# Shaping a minibinder for a Phycisphaerae oxidase-family protein

The starting design is a 94-residue minibinder that rests mainly on two of its helices. Its target is a pyridoxamine 5'-phosphate oxidase family protein from Phycisphaerae, possibly just one domain of it.

Target sequence: MDPINLDAIHQFLDDALIGRLAMSDPEGRPYVIPMPFCRDGNTIYLRVPNAGRKAEILRHNNRVCLEVDWIAEQMRDYASVLVEGRLVDVDDAAEKSVARAANESKYSRLRPDYRPGHQRSTALEALPLKKIVLENISGRRMSPELRVAK

Starting design: HPIFTPEQEARLIEILRDAGFDEDDARYLYKLIVKLLRKQYGEDVTVEELRENIEEVVNLIVDLAEIYGGTGEFLSGRSRERFAARIAQFLREA

Computed backbone of the complex, before any changes:
């Protein structure tokens, strides 16, 4: 299994519909939720509601890991990316605009039924915007050409 | 001037729970829906006015629920269609 470079990591993140946002409460109990996300530069943006178990955990421990993977060829070709850091609110209007544009660009490309425009943007902005302040990012890939033996 | 009666509110929350949202998320999402509808159609919007724009209203609610980070059901086209149909029916019957 081979590490992949940052450009490949970014492309993989841009092509993935969802990631899995991992968190833990102060006692170390794990919790994981599926999340849409988008990227601008080295920043990962997510819309995380301020309700339920996830909100309670994140109020006390904002350390997170976003895992993204892709699996093909009956597990003979697969990749994974880990984005590790702290989840913080985004309050700046210009940064919110950047995140909205990144979200629309990604999902209009990936989802044939995506309906970009004012109505979608209005819905998107109704939810709190957060970002991962990056502490570590890594990716790895296994492909049929690189496998030695099963 | 509430958009929905208490009975209509309870019905919509039930639809959200059936879509996979837990109690806390469903109640929070309901409040977001109401706020979004007032922002889009005015503070005094009525259910009758929402019904006059039913396709747009359904799409707005579905978009918000999907963005809310819904369950894996919203990653499936069939689950999205079922949810949209239940919202449309709710609006027609309200």
């Amino acid at each position: 299994m081979d590490p992949i470079n940052l450009d490949a990591i970014h492309q993989f993140l841009d092509d993935a519909l969802i990631g899995r946002l991992a968190m833990s409460d102060p006692e170390g109990r794990p919790y994981v939720i599926p999340m849409p996300f988008c990227r601008d530069g080295n920043t990962i943006y997510l819309r995380v509601p301020n309700a339920g178990r996830k909100a309670e955990i994140l109020r006390h421990n904002n350390r997170v890991c976003l895992e993204v993977d892709w699996i093909a060829e009956q597990m003979r070709d697969y990749a994974s990316v880990l984005v590790e850091g702290r989840l913080v609110d985004v309050d700046d209007a210009a940064e919110k605009s950047v995140a909205r544009a990144a979200n629309e660009s990604k999902y209009s490309r990936l989802r044939p039924d995506y309906r970009p425009g004012h109505q979608r943007s209005t819905a998107l902005e109704a939810l709190p915007l957060k970002k991962i302040v990056l502490e570590n990012i890594s990716g790895r890939r296994m492909s049929p050409e690189l496998r030695v033996a099963k | 001037h509430p958009i929905f009666t208490p009975e209509q509110e309870a019905r919509l929350i039930e639809i959200l729970r059936d879509a996979g949202f837990d109690e806390d998320d469903a109640r929070y999402l309901y409040k977001l829906i109401v706020k979004l509808l007032r922002k889009q159609y005015g503070e005094d919007v009525t259910v009758e006015e929402l019904r006059e724009n039913i396709e747009e209203v359904v799409n707005l609610i579905v978009d918000l629920a999907e963005i809310y980070g819904g369950t894996g059901e919203f990653l499936s086209g069939r689950s999205r269609e079922r949810f949209a149909a239940r919202i449309a029916q709710f609006l027609r019957e309200a």

On binder helix 2, D25 forms a salt bridge with target K54, Y28 touches target A51, and L32 and L36 meet the target helix spanning H118 to A126 and the adjoining L127. Binder helix 4 lays L60, L64 and I67 along that same stretch, while its D63 and E66 pair with target arginines.

All structures and outcomes here come from a prediction model, with nothing measured in an assay. Each variant is built on, and compared with, the best design so far, called the incumbent.

## Variant 1

What does L32Q/E66Q do? The modelled interaction gets weaker, and no reliable pose emerges. Binder L32 had packed against target L127, and E66 had paired with target R111 and R120. Glutamine offers neither leucine's hydrophobic surface nor glutamate's charge, so either substitution could be responsible.

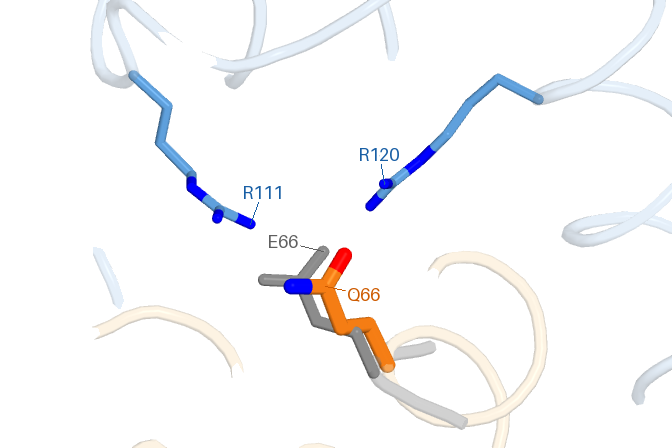
E66Q near target R111 and R120, overlaid on the earlier pose, with the old side chain gray, the new one orange and target residues blue. Dashes in these pictures mark polar contacts in a single prediction; only those that persist from model to model count as bonds in the text.

## Variant 2

How does L36T/L60Q/E66Q/R80K fare? It is predicted to bind worse and cannot be placed confidently. The two leucines had covered target Q119, T122 and A123, and polar replacements may cover them poorly. Binder position 66 again loses its charge, while R80K keeps a positive charge where target R115 was close.

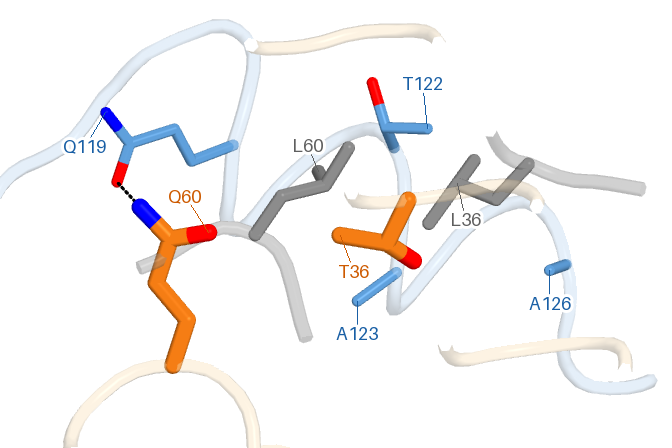
L36T and L60Q with target Q119, T122, A123 and A126.

## Variant 3

What follows from L36E/L64Y? Predicted binding diminishes, leaving the pose uncertain. Binder L64 had fitted against target A123 and L127, where tyrosine may be too bulky. L36E also brings a charge to the neighbouring patch.

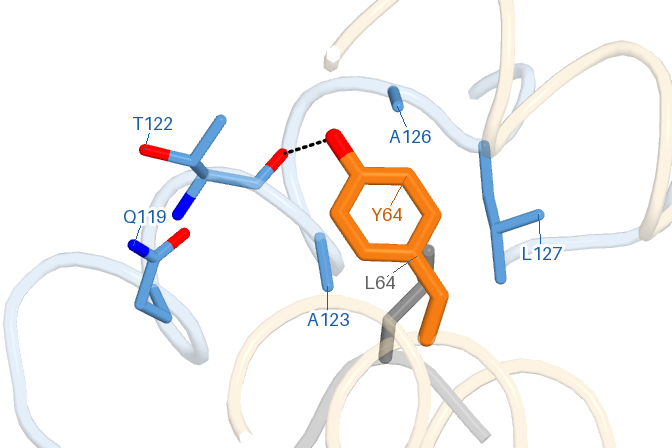
L64Y with target Q119, T122, A123, A126 and L127.

## Variant 4

What is the effect of Y28E/I67N? The modelled interaction gets much stronger, making this the incumbent. Binder E28 still touches target A51. N67 keeps only target L124 among isoleucine's partners, and the salt bridges to target R120 disappear, but binder G70 gains a backbone-to-backbone hydrogen bond with target P34. Smaller, polar side chains may let the binder settle differently, though neither substitution can be credited alone.

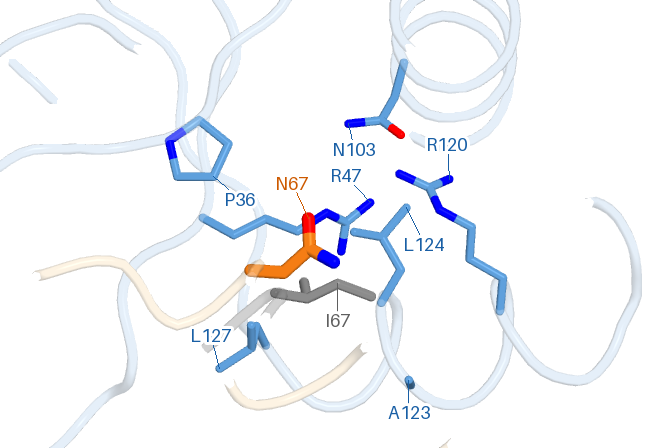
I67N with target P36, R47, N103, R120, A123, L124 and L127.

## Variant 5

Where does E28L/T71S lead? It is predicted to bind worse. Binder L28 adds target P49 to its contact with A51, and position 71 still only grazes target P34. Elsewhere, binder D63 gains a hydrogen bond to target Y114, but E56 loses one to target Q119 and R80 loses a salt bridge with target D113. Those losses may outweigh the added contacts.

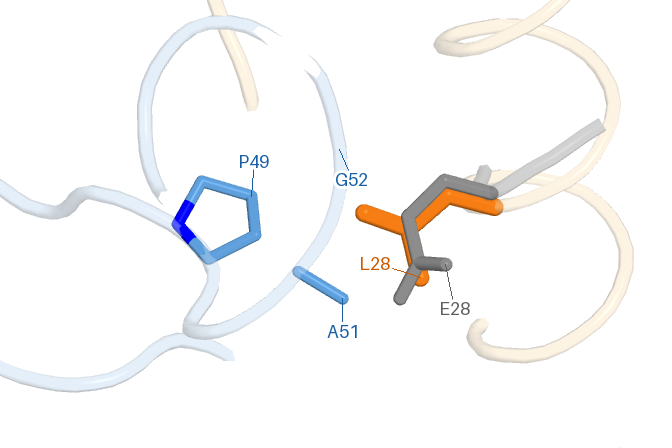
E28L with target P49, A51 and G52.

## Variant 6

How about E28V/L36E/E56K/G72D? Predicted binding is essentially unchanged, so the incumbent stays. Binder V28 keeps target A51, E36 shifts to target A126, and K56 lets go of target Q119. Meanwhile binder D72 packs on target P34, which glycine had hardly reached, perhaps offsetting contacts lost by L60 and L64.

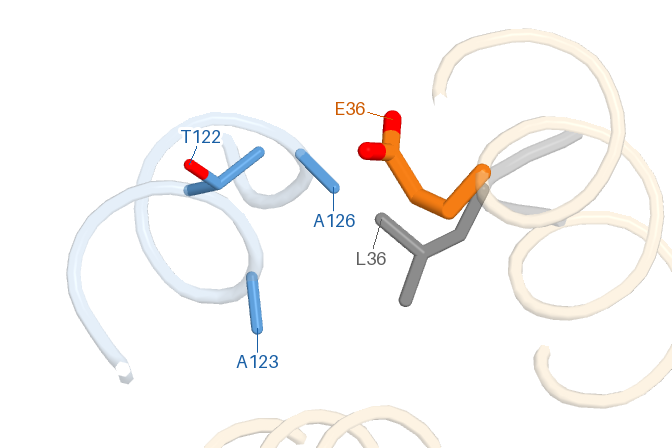
L36E with target T122, A123 and A126.

## Variant 7

What does D63S/T71S/F74L/L75Y bring? It is predicted to boost binding and becomes the incumbent. Binder Y75 trades target L17 for P36 while keeping I18, plausibly because an aromatic ring sits well against proline. S63 gives up the salt bridge with target R115 but still touches R120. Binder positions 71 and 74 contribute little contact before or after, and D22 gains a hydrogen bond to target Y31.

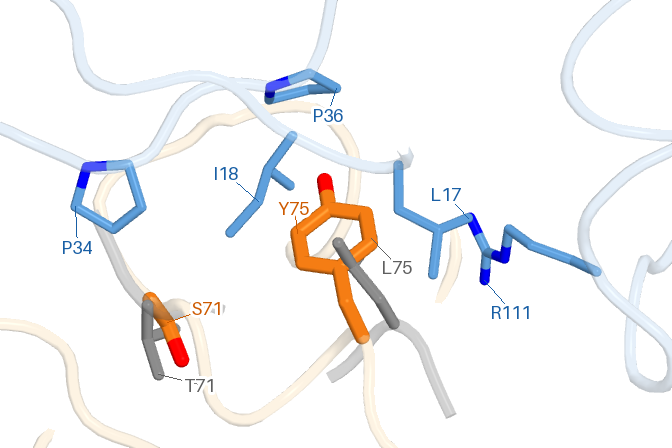
L75Y and T71S with target L17, I18, P34, P36 and R111.

## Variant 8

What happens with L36V/Q40T/G69W/G70M? The modelled interaction gets far weaker, with no dependable pose. Binder G69 and G70 had run beside target P34, with G70 bonded to its backbone, and large side chains probably obstruct that approach. The shorter V36 and T40 may also lose the packing on target T122 and A126 and the hydrogen bond to target H118.

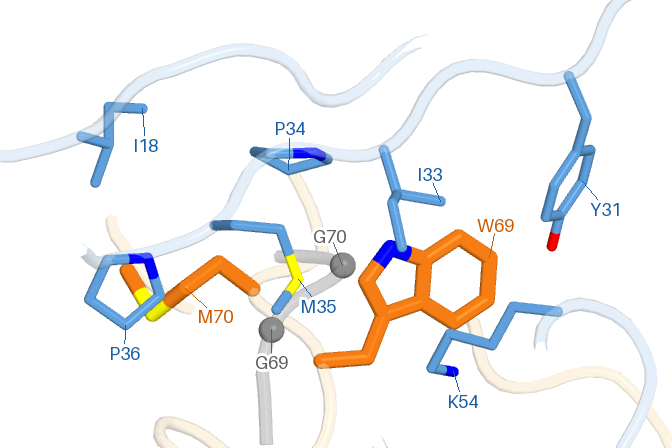
G70M and G69W with target I18, Y31, I33, P34, M35, P36 and K54.

## Variant 9

How does D22G/L60T/G69Y/S71L compare? It is predicted to bind much worse, and its placement is unresolved. Binder D22 loses the side chain that bonded to target Y31, and threonine offers less surface than L60 did to target Q119, T122 and A123. Added bulk at binder positions 69 and 71 may also crowd target P34.

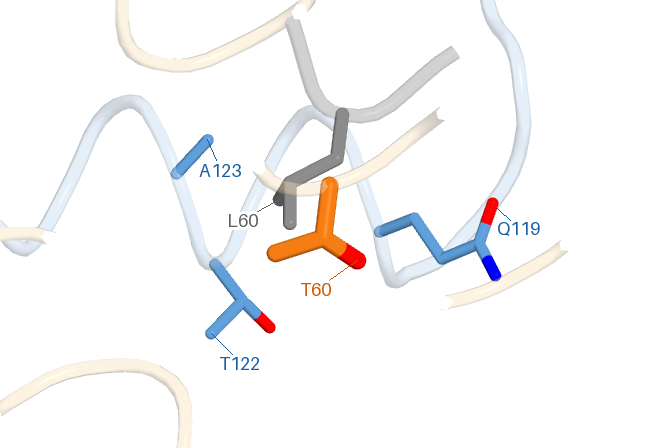
L60T with target Q119, T122 and A123.

## Variant 10

What comes of E56F/Y75L? Predicted binding falls sharply. Binder F56 touches target H118 as well as Q119, but L75 leaves target I18 and P36 and instead makes a backbone hydrogen bond to target R111. Binder D22 also loses target Y31, suggesting a shift in pose that either substitution could cause.

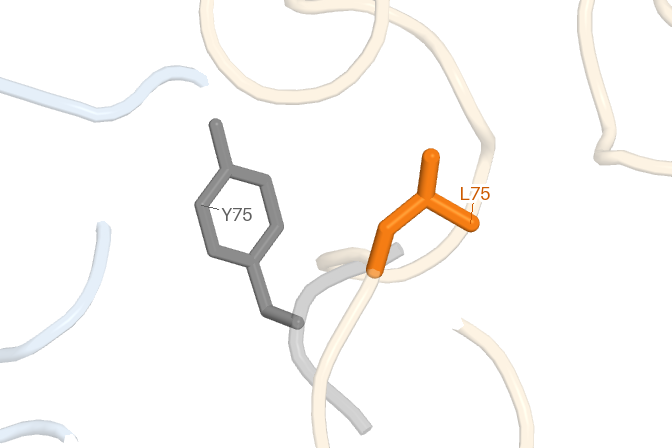
Y75L, with the old binder overlaid on the new pose and no target residue near enough to draw.

## Variant 11

What does L64M/N67V/Y68F/G72I change? The modelled interaction weakens greatly, and no pose is trustworthy. Binder L64, N67 and Y68 had met target A123, L124, L127 and P49. Valine restores a branched hydrophobic residue at binder position 67, resembling the original isoleucine, but the old contacts cannot show which substitution matters.

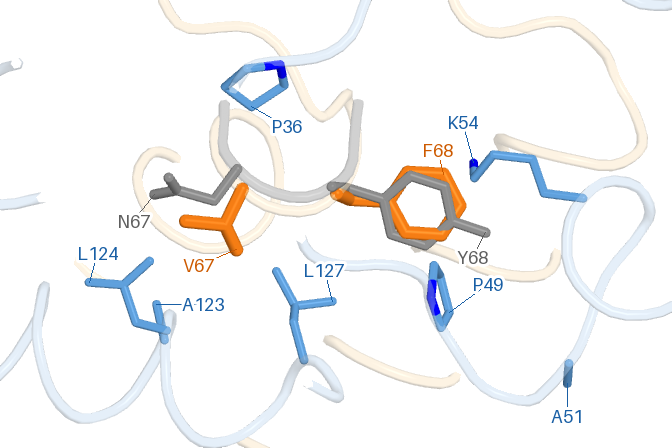
N67V and Y68F, overlaid on the earlier pose, with target P36, P49, A51, K54, A123, L124 and L127.

## Variant 12

How does L36F/E66H/Y75H/R80N turn out? It is predicted to bind far worse. Binder H75 preserves tyrosine's partners, but H66 loses the salt bridge with target R111, and N80 reduces the one with target D113 to a hydrogen bond. Binder F36 moves from target T122 and A126 to A123, while L60 and S63 lose packing. Both lost charge pairing and disturbed helix contact probably contribute.

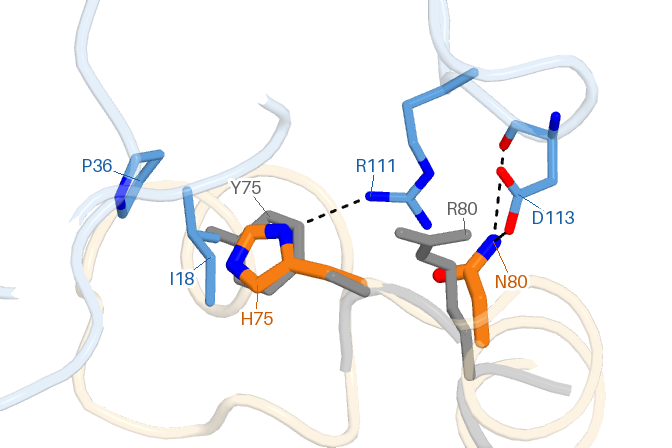
Y75H and R80N with target I18, P36, R111 and D113.

## Variant 13

What results from E28Y/Y75E? The modelled interaction gets weaker. Binder Y28 touches target P49 and A51, as leucine did in variant 5, and gives up target G52. Binder E75 exchanges target P36 for L17, putting a charge on a hydrophobic patch that probably suits tyrosine better. Binder D22 again loses its bond to target Y31.

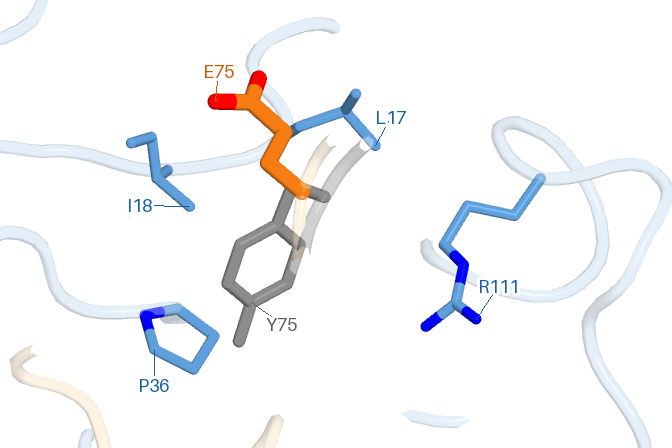
Y75E with target L17, I18, P36 and R111.

## Variant 14

What does Q40E/G72E do? It is predicted to bind better and takes over as incumbent. Binder E40 keeps the hydrogen bond to target H118 and adds packing on T122. Binder E72 lies across target I18 and P34, which glycine only skimmed, and forms a salt bridge with target R20. Glutamate's length probably allows both, whereas D72 in variant 6 made no such bridge. Binder Y75 also gains target L17.

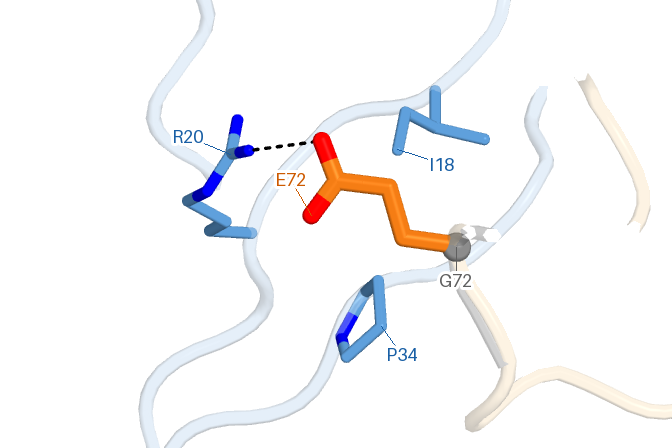
G72E with target I18, R20 and P34.

## Variant 15

How does D24A/L64V/E66Q/R80P perform? It is predicted to diminish binding greatly. Binder A24 loses the hydrogen bond to the backbone of target R53, and the shorter V64 scarcely reaches target A123 and L127. Q66 and P80 give up salt bridges with target R111, R120 and D113. Several anchors go together, so their costs cannot be separated.

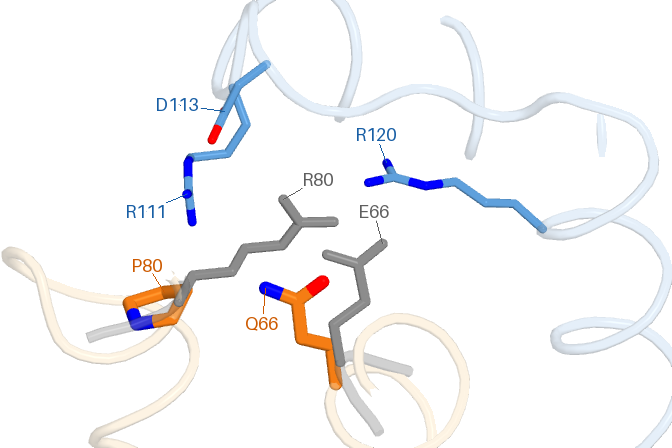
E66Q and R80P with target R111, D113 and R120.

## Variant 16

What is the effect of L36N/E55L? The modelled interaction gets weaker. Binder N36 only brushes target T122 and A126, which leucine had packed against, and binder L64 loses target L127 as L32 gains it. Binder position 55 has no persistent target contact either way, making L36N the likelier cause.

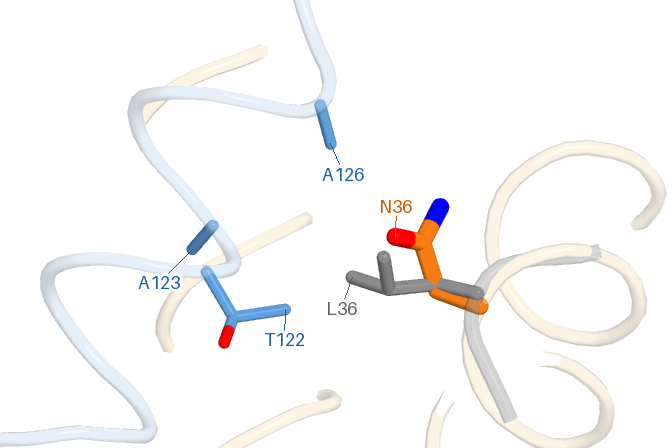
L36N with target T122, A123 and A126.

## What the target wants

Variant 14 is the best overall, with a confidently modelled interface and far stronger predicted binding than the start. It carries Y28E/Q40E/D63S/I67N/T71S/G72E/F74L/L75Y.

Final design: HPIFTPEQEARLIEILRDAGFDEDDARELYKLIVKLLRKEYGEDVTVEELRENIEEVVNLIVSLAENYGGSEELYSGRSRERFAARIAQFLREA

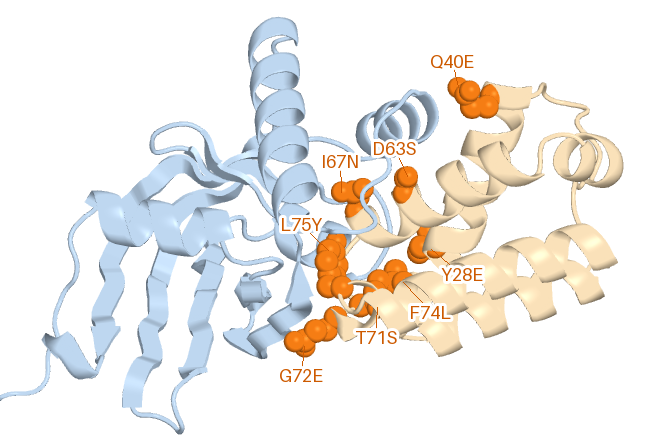
The final complex, with the target pale blue, the binder pale orange and side chains that differ from the start as orange spheres.

Because substitutions always came in groups, preferences at single positions are inferences. The predictions favor leucines at binder positions 36, 60 and 64, covering the target from Q119 to L127, with polar S63 and N67 alongside. They favor glycines at binder positions 69 and 70 for a close approach to target P34, and tyrosine at 75 over target L17, I18 and P36.

Around this core, they favor acidic binder residues: D24 and D25 for target R53 and K54, E28 beside target G52, E40 for target H118, E66 for target R111 and R120, and E72 for target R20. Binder R80 supplies the opposite charge for target D113.

The predictions argue against neutralizing binder E66, adding bulk at 69 and 70, or placing leucine or tyrosine at 28. Replacing the core leucines is also best avoided, although one variant containing L36E held level.